The target was a bacterial plasmid stabilization protein.

Target sequence: MRIRYTREAIQDLQRLRAFIAQHDPQAAARAATDLVRRIEALAAHPRLGRPVEQAPAPDVLRDLITPHHVIRYLLHDDTLHILRLWHQRENLPGGI

Starting antibody Fv: VH: QITLKESGPTLVKPTQTLTLTCTVSGFSLTSFNVHWIRQPPGKALEWLGVIIWEGYPFYNAAFMSRLTITKDNSKNQVVLTMNNMDPVDTATYYCARPLGGGHGFAYWGQGTLVTVSS VL: DIQMTQSPSSLSASVGDRVTITCKASQDIRKYLAWYQQKPGKAPKLLIYDASTRQTGVPDRFSGSGYGTDFTFTISSLQPEDIATYFCQQYRSISRTFGQGTKLEIK

Every structure and binding change described here was computed rather than measured.

## H:E54D, L:Y32I and L:R96L

Against the parent sequence, the variant combining H:E54D, L:Y32I and L:R96L lost heavily on predicted affinity. (H: and L: mark the sequentially numbered heavy and light chains; unprefixed residues are the target's.) In the parent, H:Glu54 formed a salt bridge with Arg72, L:Tyr32 rested against Pro58, and L:Arg96 hydrogen-bonded to the Pro56 backbone. The variant could not be placed reliably, and I could not assign blame to any one mutation.

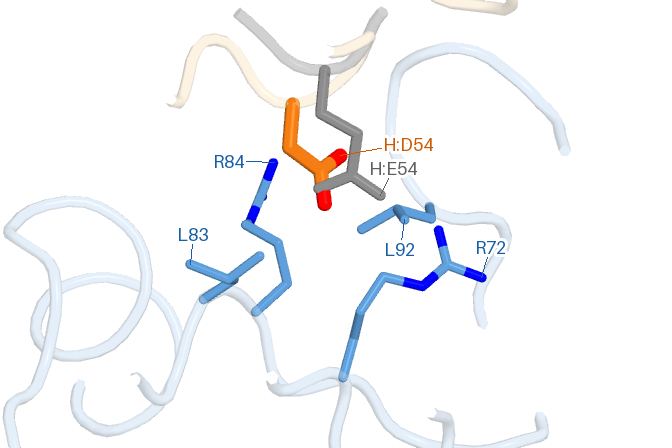
H:E54D near target Arg72 and Leu83, with the old side chain gray, the new one orange and target residues blue. Each close-up shows one of several predicted models, with close polar atoms joined by dashes; the text goes by what most predictions agree on, which may be fewer bonds.

## L:R96N

In the L:R96N variant, predicted recognition of the target was poorer than in the parent sequence. Asparagine was probably too short to reach the Pro56 backbone as arginine had. The backbone hydrogen bond between H:Gly102 and Ala55 also disappeared, as did the contact of L:Ile94 with Leu74.

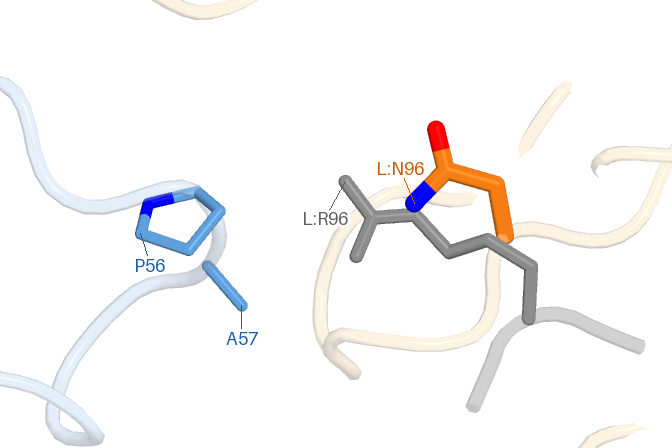
L:R96N beside target Pro56 and Ala57.

## H:V50Y

For the H:V50Y variant, computed affinity fell sharply relative to the parent sequence. The valine had made no lasting target contact, yet tyrosine left no trustworthy model of the complex. The contacts did not explain this, though a bulky ring may have crowded its neighbours.

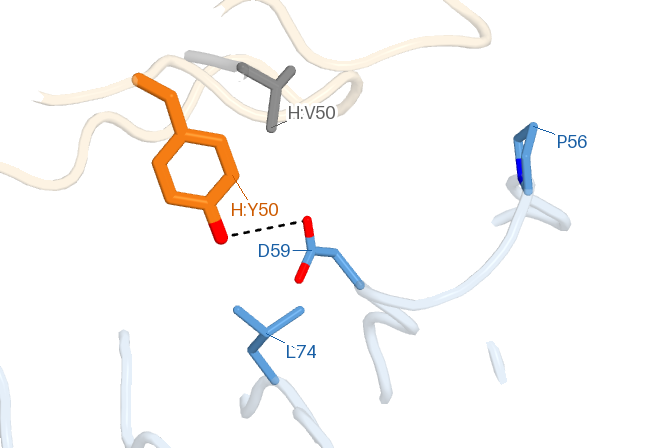
H:V50Y with target Pro56, Asp59 and Leu74.

## L:I94F

After L:I94F, the antibody was predicted to bind far more loosely. The isoleucine, in CDR-L3, had nestled among Pro56, Val60, Leu74 and His76, whereas phenylalanine gave no convincing bound arrangement. Both are hydrophobic, so I suspected the ring's size and shape.

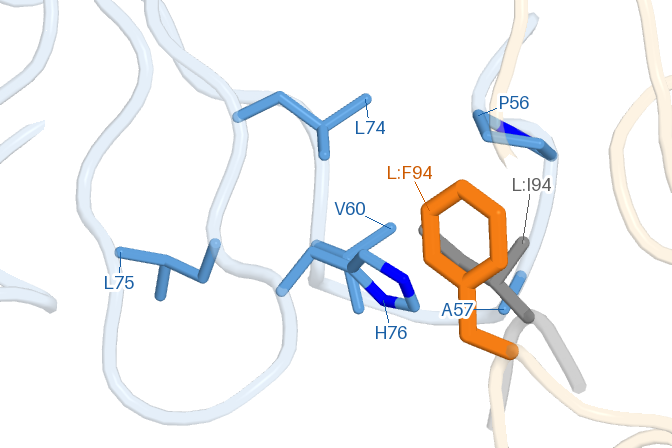
L:I94F among target Pro56, Val60, Leu74 and His76.

## L:R96W

The way I saw it, L:R96W was a large loss for predicted binding. Arginine had reached the Pro56 backbone, but with tryptophan the antibody's placement became uncertain. Tryptophan can donate a hydrogen bond too, though its rigid ring presumably could not follow arginine's flexible path.

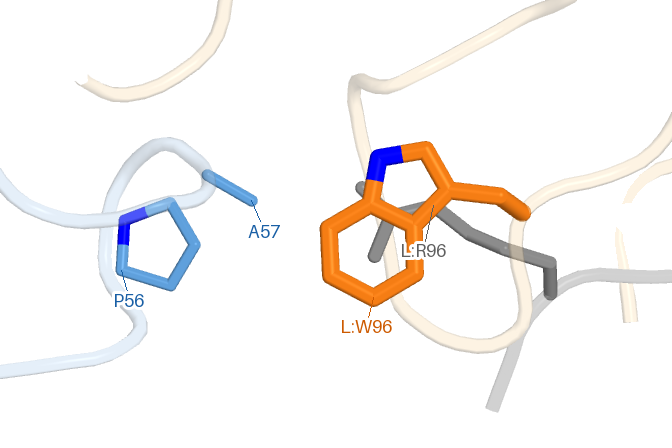
L:R96W beside target Pro56 and Ala57.

## L:S95H

L:S95H was expected to leave binding about as it was. Serine had only grazed His76, and histidine found no stable partner, so little seemed to be at stake. The starting design remained the parent sequence.

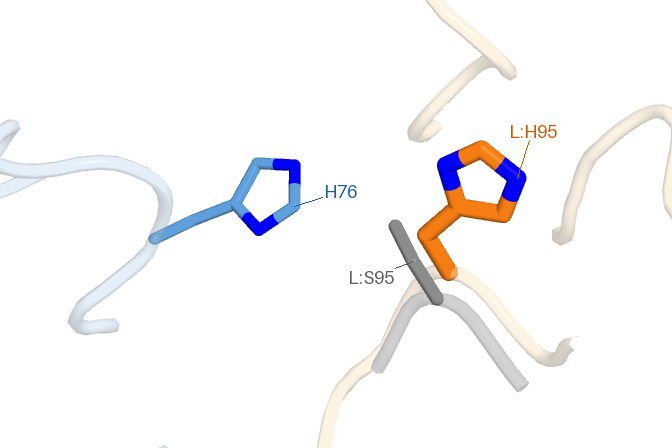
L:S95H near target His76.

## H:F58L

Against the parent sequence, the H:F58L variant won on predicted affinity. Phenylalanine, in CDR-H2, had lain against Leu74 and His76 on a target strand; leucine kept both and added Pro56. Meanwhile, Leu74 gained contact with H:Tyr56 and lost it with L:Ile94. The smaller, branched side chain may have fitted better between strand and loop. This mutation was carried forward.

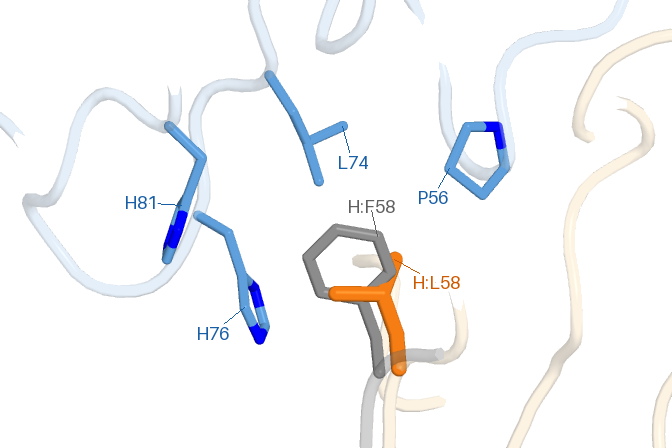
H:F58L with target Pro56, Leu74 and His76.

## H:E54M

In the H:E54M variant, modelled recognition improved over the parent sequence. Glutamate's salt bridge to Arg72 gave way to methionine packing against both Arg72 and Leu83. Why might that trade pay? A charged group must shed water to enter an interface, while methionine can lie along the nonpolar parts of arginine and leucine at little such cost. This mutation was kept too.

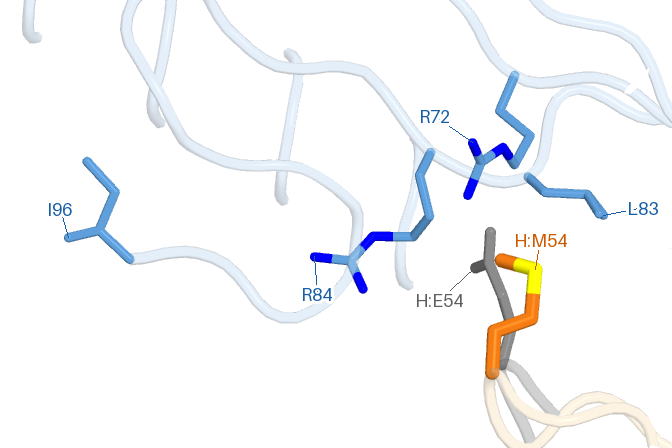
H:E54M with target Arg72, Leu83, Arg84 and Ile96.

## H:Y56M, L:Y91F and L:R96L

For the variant with H:Y56M, L:Y91F and L:R96L, predicted affinity fell steeply. H:Tyr56 had covered Thr6, Leu74 and Leu83, but methionine retained only Leu83. L:Phe91, like the tyrosine, merely brushed the target. L:Leu96 could not hydrogen-bond to Pro56, and the bond from H:Gly102 to Ala55 went as well. New contacts from H:Trp53 and H:Met54 to target Ile96 evidently did not compensate. The earlier single mutations made losing L:Arg96 a likely contributor.

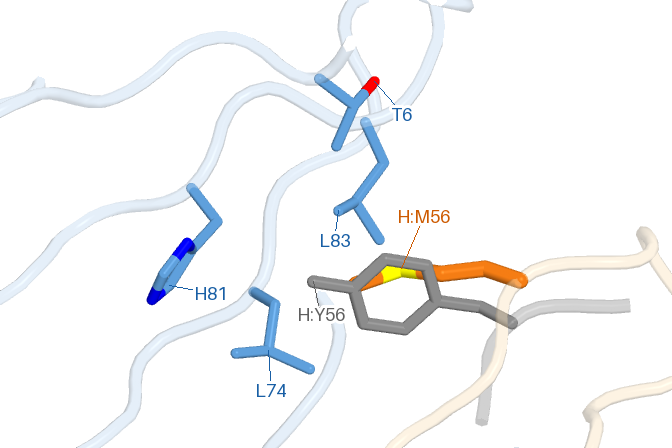
H:Y56M with target Thr6, Leu74 and Leu83.

## H:G100V

After H:G100V, the antibody was predicted to bind much as before. Where glycine had no lasting contact, this CDR-H3 valine leaned on Glu53. Hydrogen bonds also appeared between the H:Gly101 and Glu53 backbones and from L:Tyr32 to Asp59. The extra contacts brought no clear benefit, and the parent sequence stood.

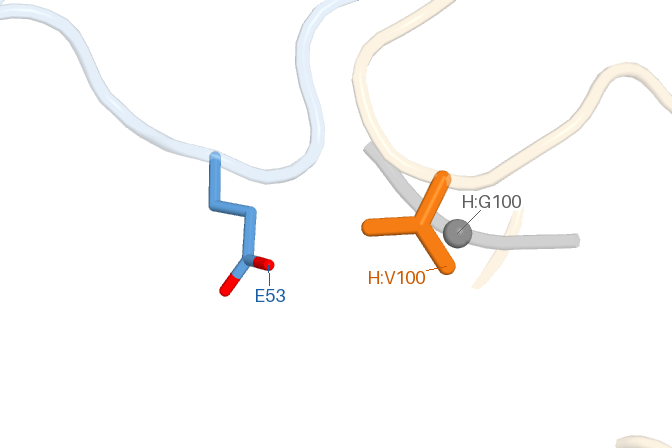
H:G100V beside target Glu53.

## H:S31T, H:G100V and H:G104Y

As I read it, combining H:S31T, H:G100V and H:G104Y was a gain for predicted binding. The new side chains did little directly: H:Thr31 skimmed Gln54 as serine had, H:Val100 grazed Glu53, and H:Tyr104, like glycine, found no steady partner. However, H:His103 now hydrogen-bonded to the Ala55 backbone, as H:Gly102 let go, and settled against Ala55 and Ala57. Replacing flexible glycines may have reshaped CDR-H3, but no single mutation could take the credit. All three entered the parent sequence.

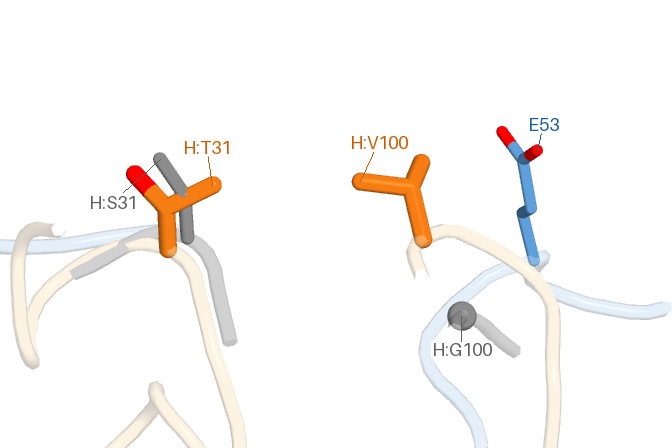
H:S31T and H:G100V with target Glu53.

## H:Y56R, L:Y91R and L:S93D

Together, H:Y56R, L:Y91R and L:S93D were expected to weaken binding greatly. H:Arg56 kept Leu83 but lost Thr6, L:Arg91 pressed closer to Pro58, and L:Asp93 stayed marginal. Ala57 exchanged H:His103 for L:Ile94, and H:Met54 reached target Ile96. None of the new charges found a salt bridge with the target, so placing them near nonpolar surface was plausibly costly.

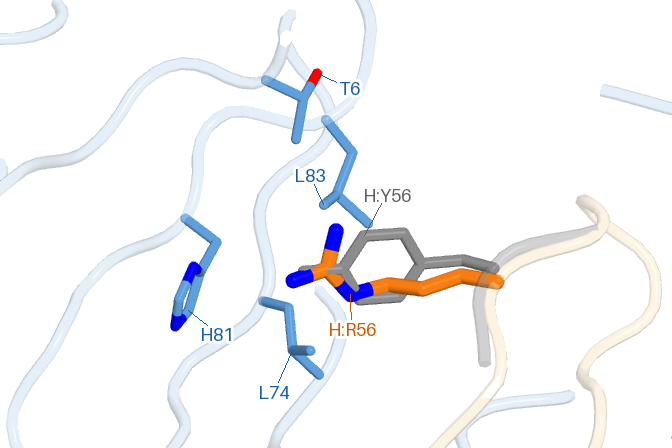
H:Y56R with target Thr6, Leu74 and Leu83.

## H:N33D

Against the parent sequence, the H:N33D variant lost badly on computed affinity. This CDR-H1 asparagine had hydrogen-bonded to the Gln54 backbone; aspartate only brushed Ala55 and Pro56. Although similar in size, aspartate cannot donate a hydrogen bond to a carbonyl, which probably mattered. H:Trp53 picked up a bond to the Gln54 backbone but lost Val52, H:Leu58 traded Pro56 for His76, and H:His103 stopped packing against Ala55.

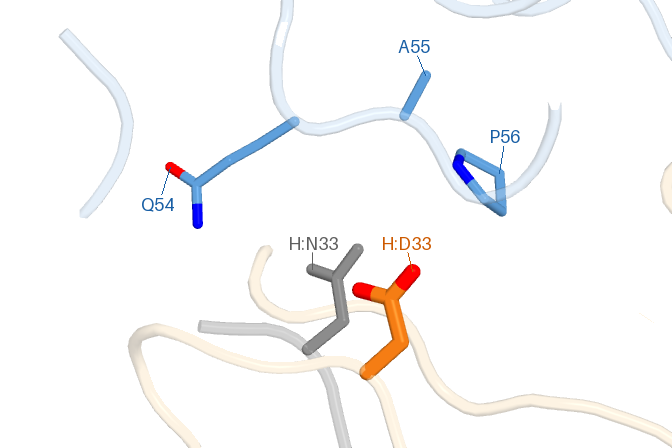
H:N33D beside target Gln54, Ala55 and Pro56.

## H:V100Y

In the H:V100Y variant, predicted recognition roughly equalled that of the parent sequence. Valine had scarcely reached Glu53, whereas tyrosine lay against Glu53 and Gln54. The H:Thr31 backbone gained a bond to Gln54 and L:Arg92 no longer sat near the like-charged Arg47, but L:Ile94 lost Pro56. These changes may have cancelled out, and valine stayed.

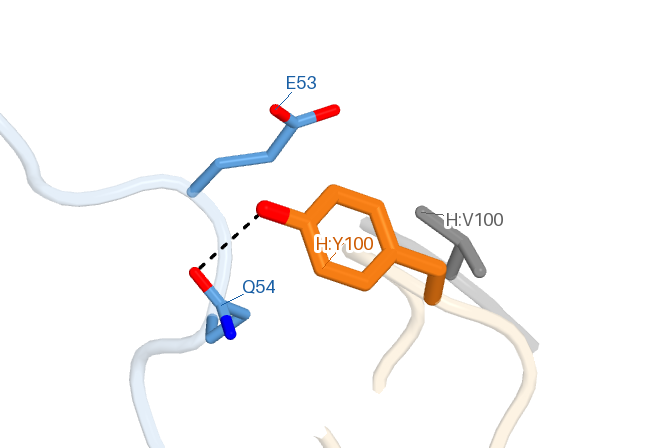
H:V100Y beside target Glu53 and Gln54.

## H:L58D, H:G101R and L:I94E

For the variant with H:L58D, H:G101R and L:I94E, modelled affinity fell far below that of the parent sequence, and no dependable complex emerged. H:Leu58 and L:Ile94 had together covered Pro56, Val60, Leu74 and His76, while H:Gly101 had lightly touched Glu53. Burying acids in that largely hydrophobic patch was a likely problem, although the arginine could also have disturbed CDR-H3.

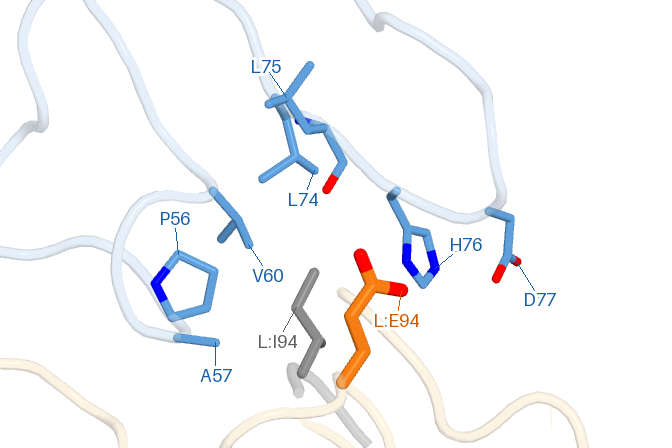
L:I94E, laid onto the parent's pose, among target Pro56, Val60, Leu74 and His76.

## The resulting design

The best design carried H:S31T, H:E54M, H:F58L, H:G100V and H:G104Y. Its interface was modelled with confidence, and its predicted binding was far better than at the start.

Final sequence: VH: QITLKESGPTLVKPTQTLTLTCTVSGFSLTTFNVHWIRQPPGKALEWLGVIIWMGYPLYNAAFMSRLTITKDNSKNQVVLTMNNMDPVDTATYYCARPLVGGHYFAYWGQGTLVTVSS VL: DIQMTQSPSSLSASVGDRVTITCKASQDIRKYLAWYQQKPGKAPKLLIYDASTRQTGVPDRFSGSGYGTDFTFTISSLQPEDIATYFCQQYRSISRTFGQGTKLEIK

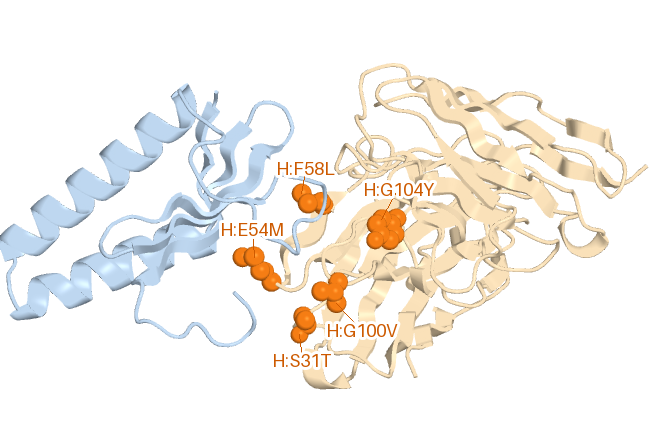
The final complex, with the target pale blue, the antibody pale orange and side chains differing from the start as orange spheres.

So what did this target want? Along its loop from Gln54 to Pro58, the predictions favored side chains that hydrogen-bonded to the backbone: asparagine at H:33 and arginine at L:96, joined in the best design by H:His103. Around Pro56, Val60 and Leu74, they favored branched aliphatic residues, H:Leu58 and L:Ile94, over phenylalanine. Near Arg72 and Leu83, they preferred methionine to glutamate at H:54, flanked by the aromatic H:Trp53 and H:Tyr56, neither of which was tested alone.

Positions H:100 and L:95 tolerated the changes tried. The predictions argued against large rings at H:50, L:94 and L:96, against removing the hydrogen-bond donors at H:33 and L:96, and, on the evidence of combined mutations, against new charges facing the hydrophobic surface.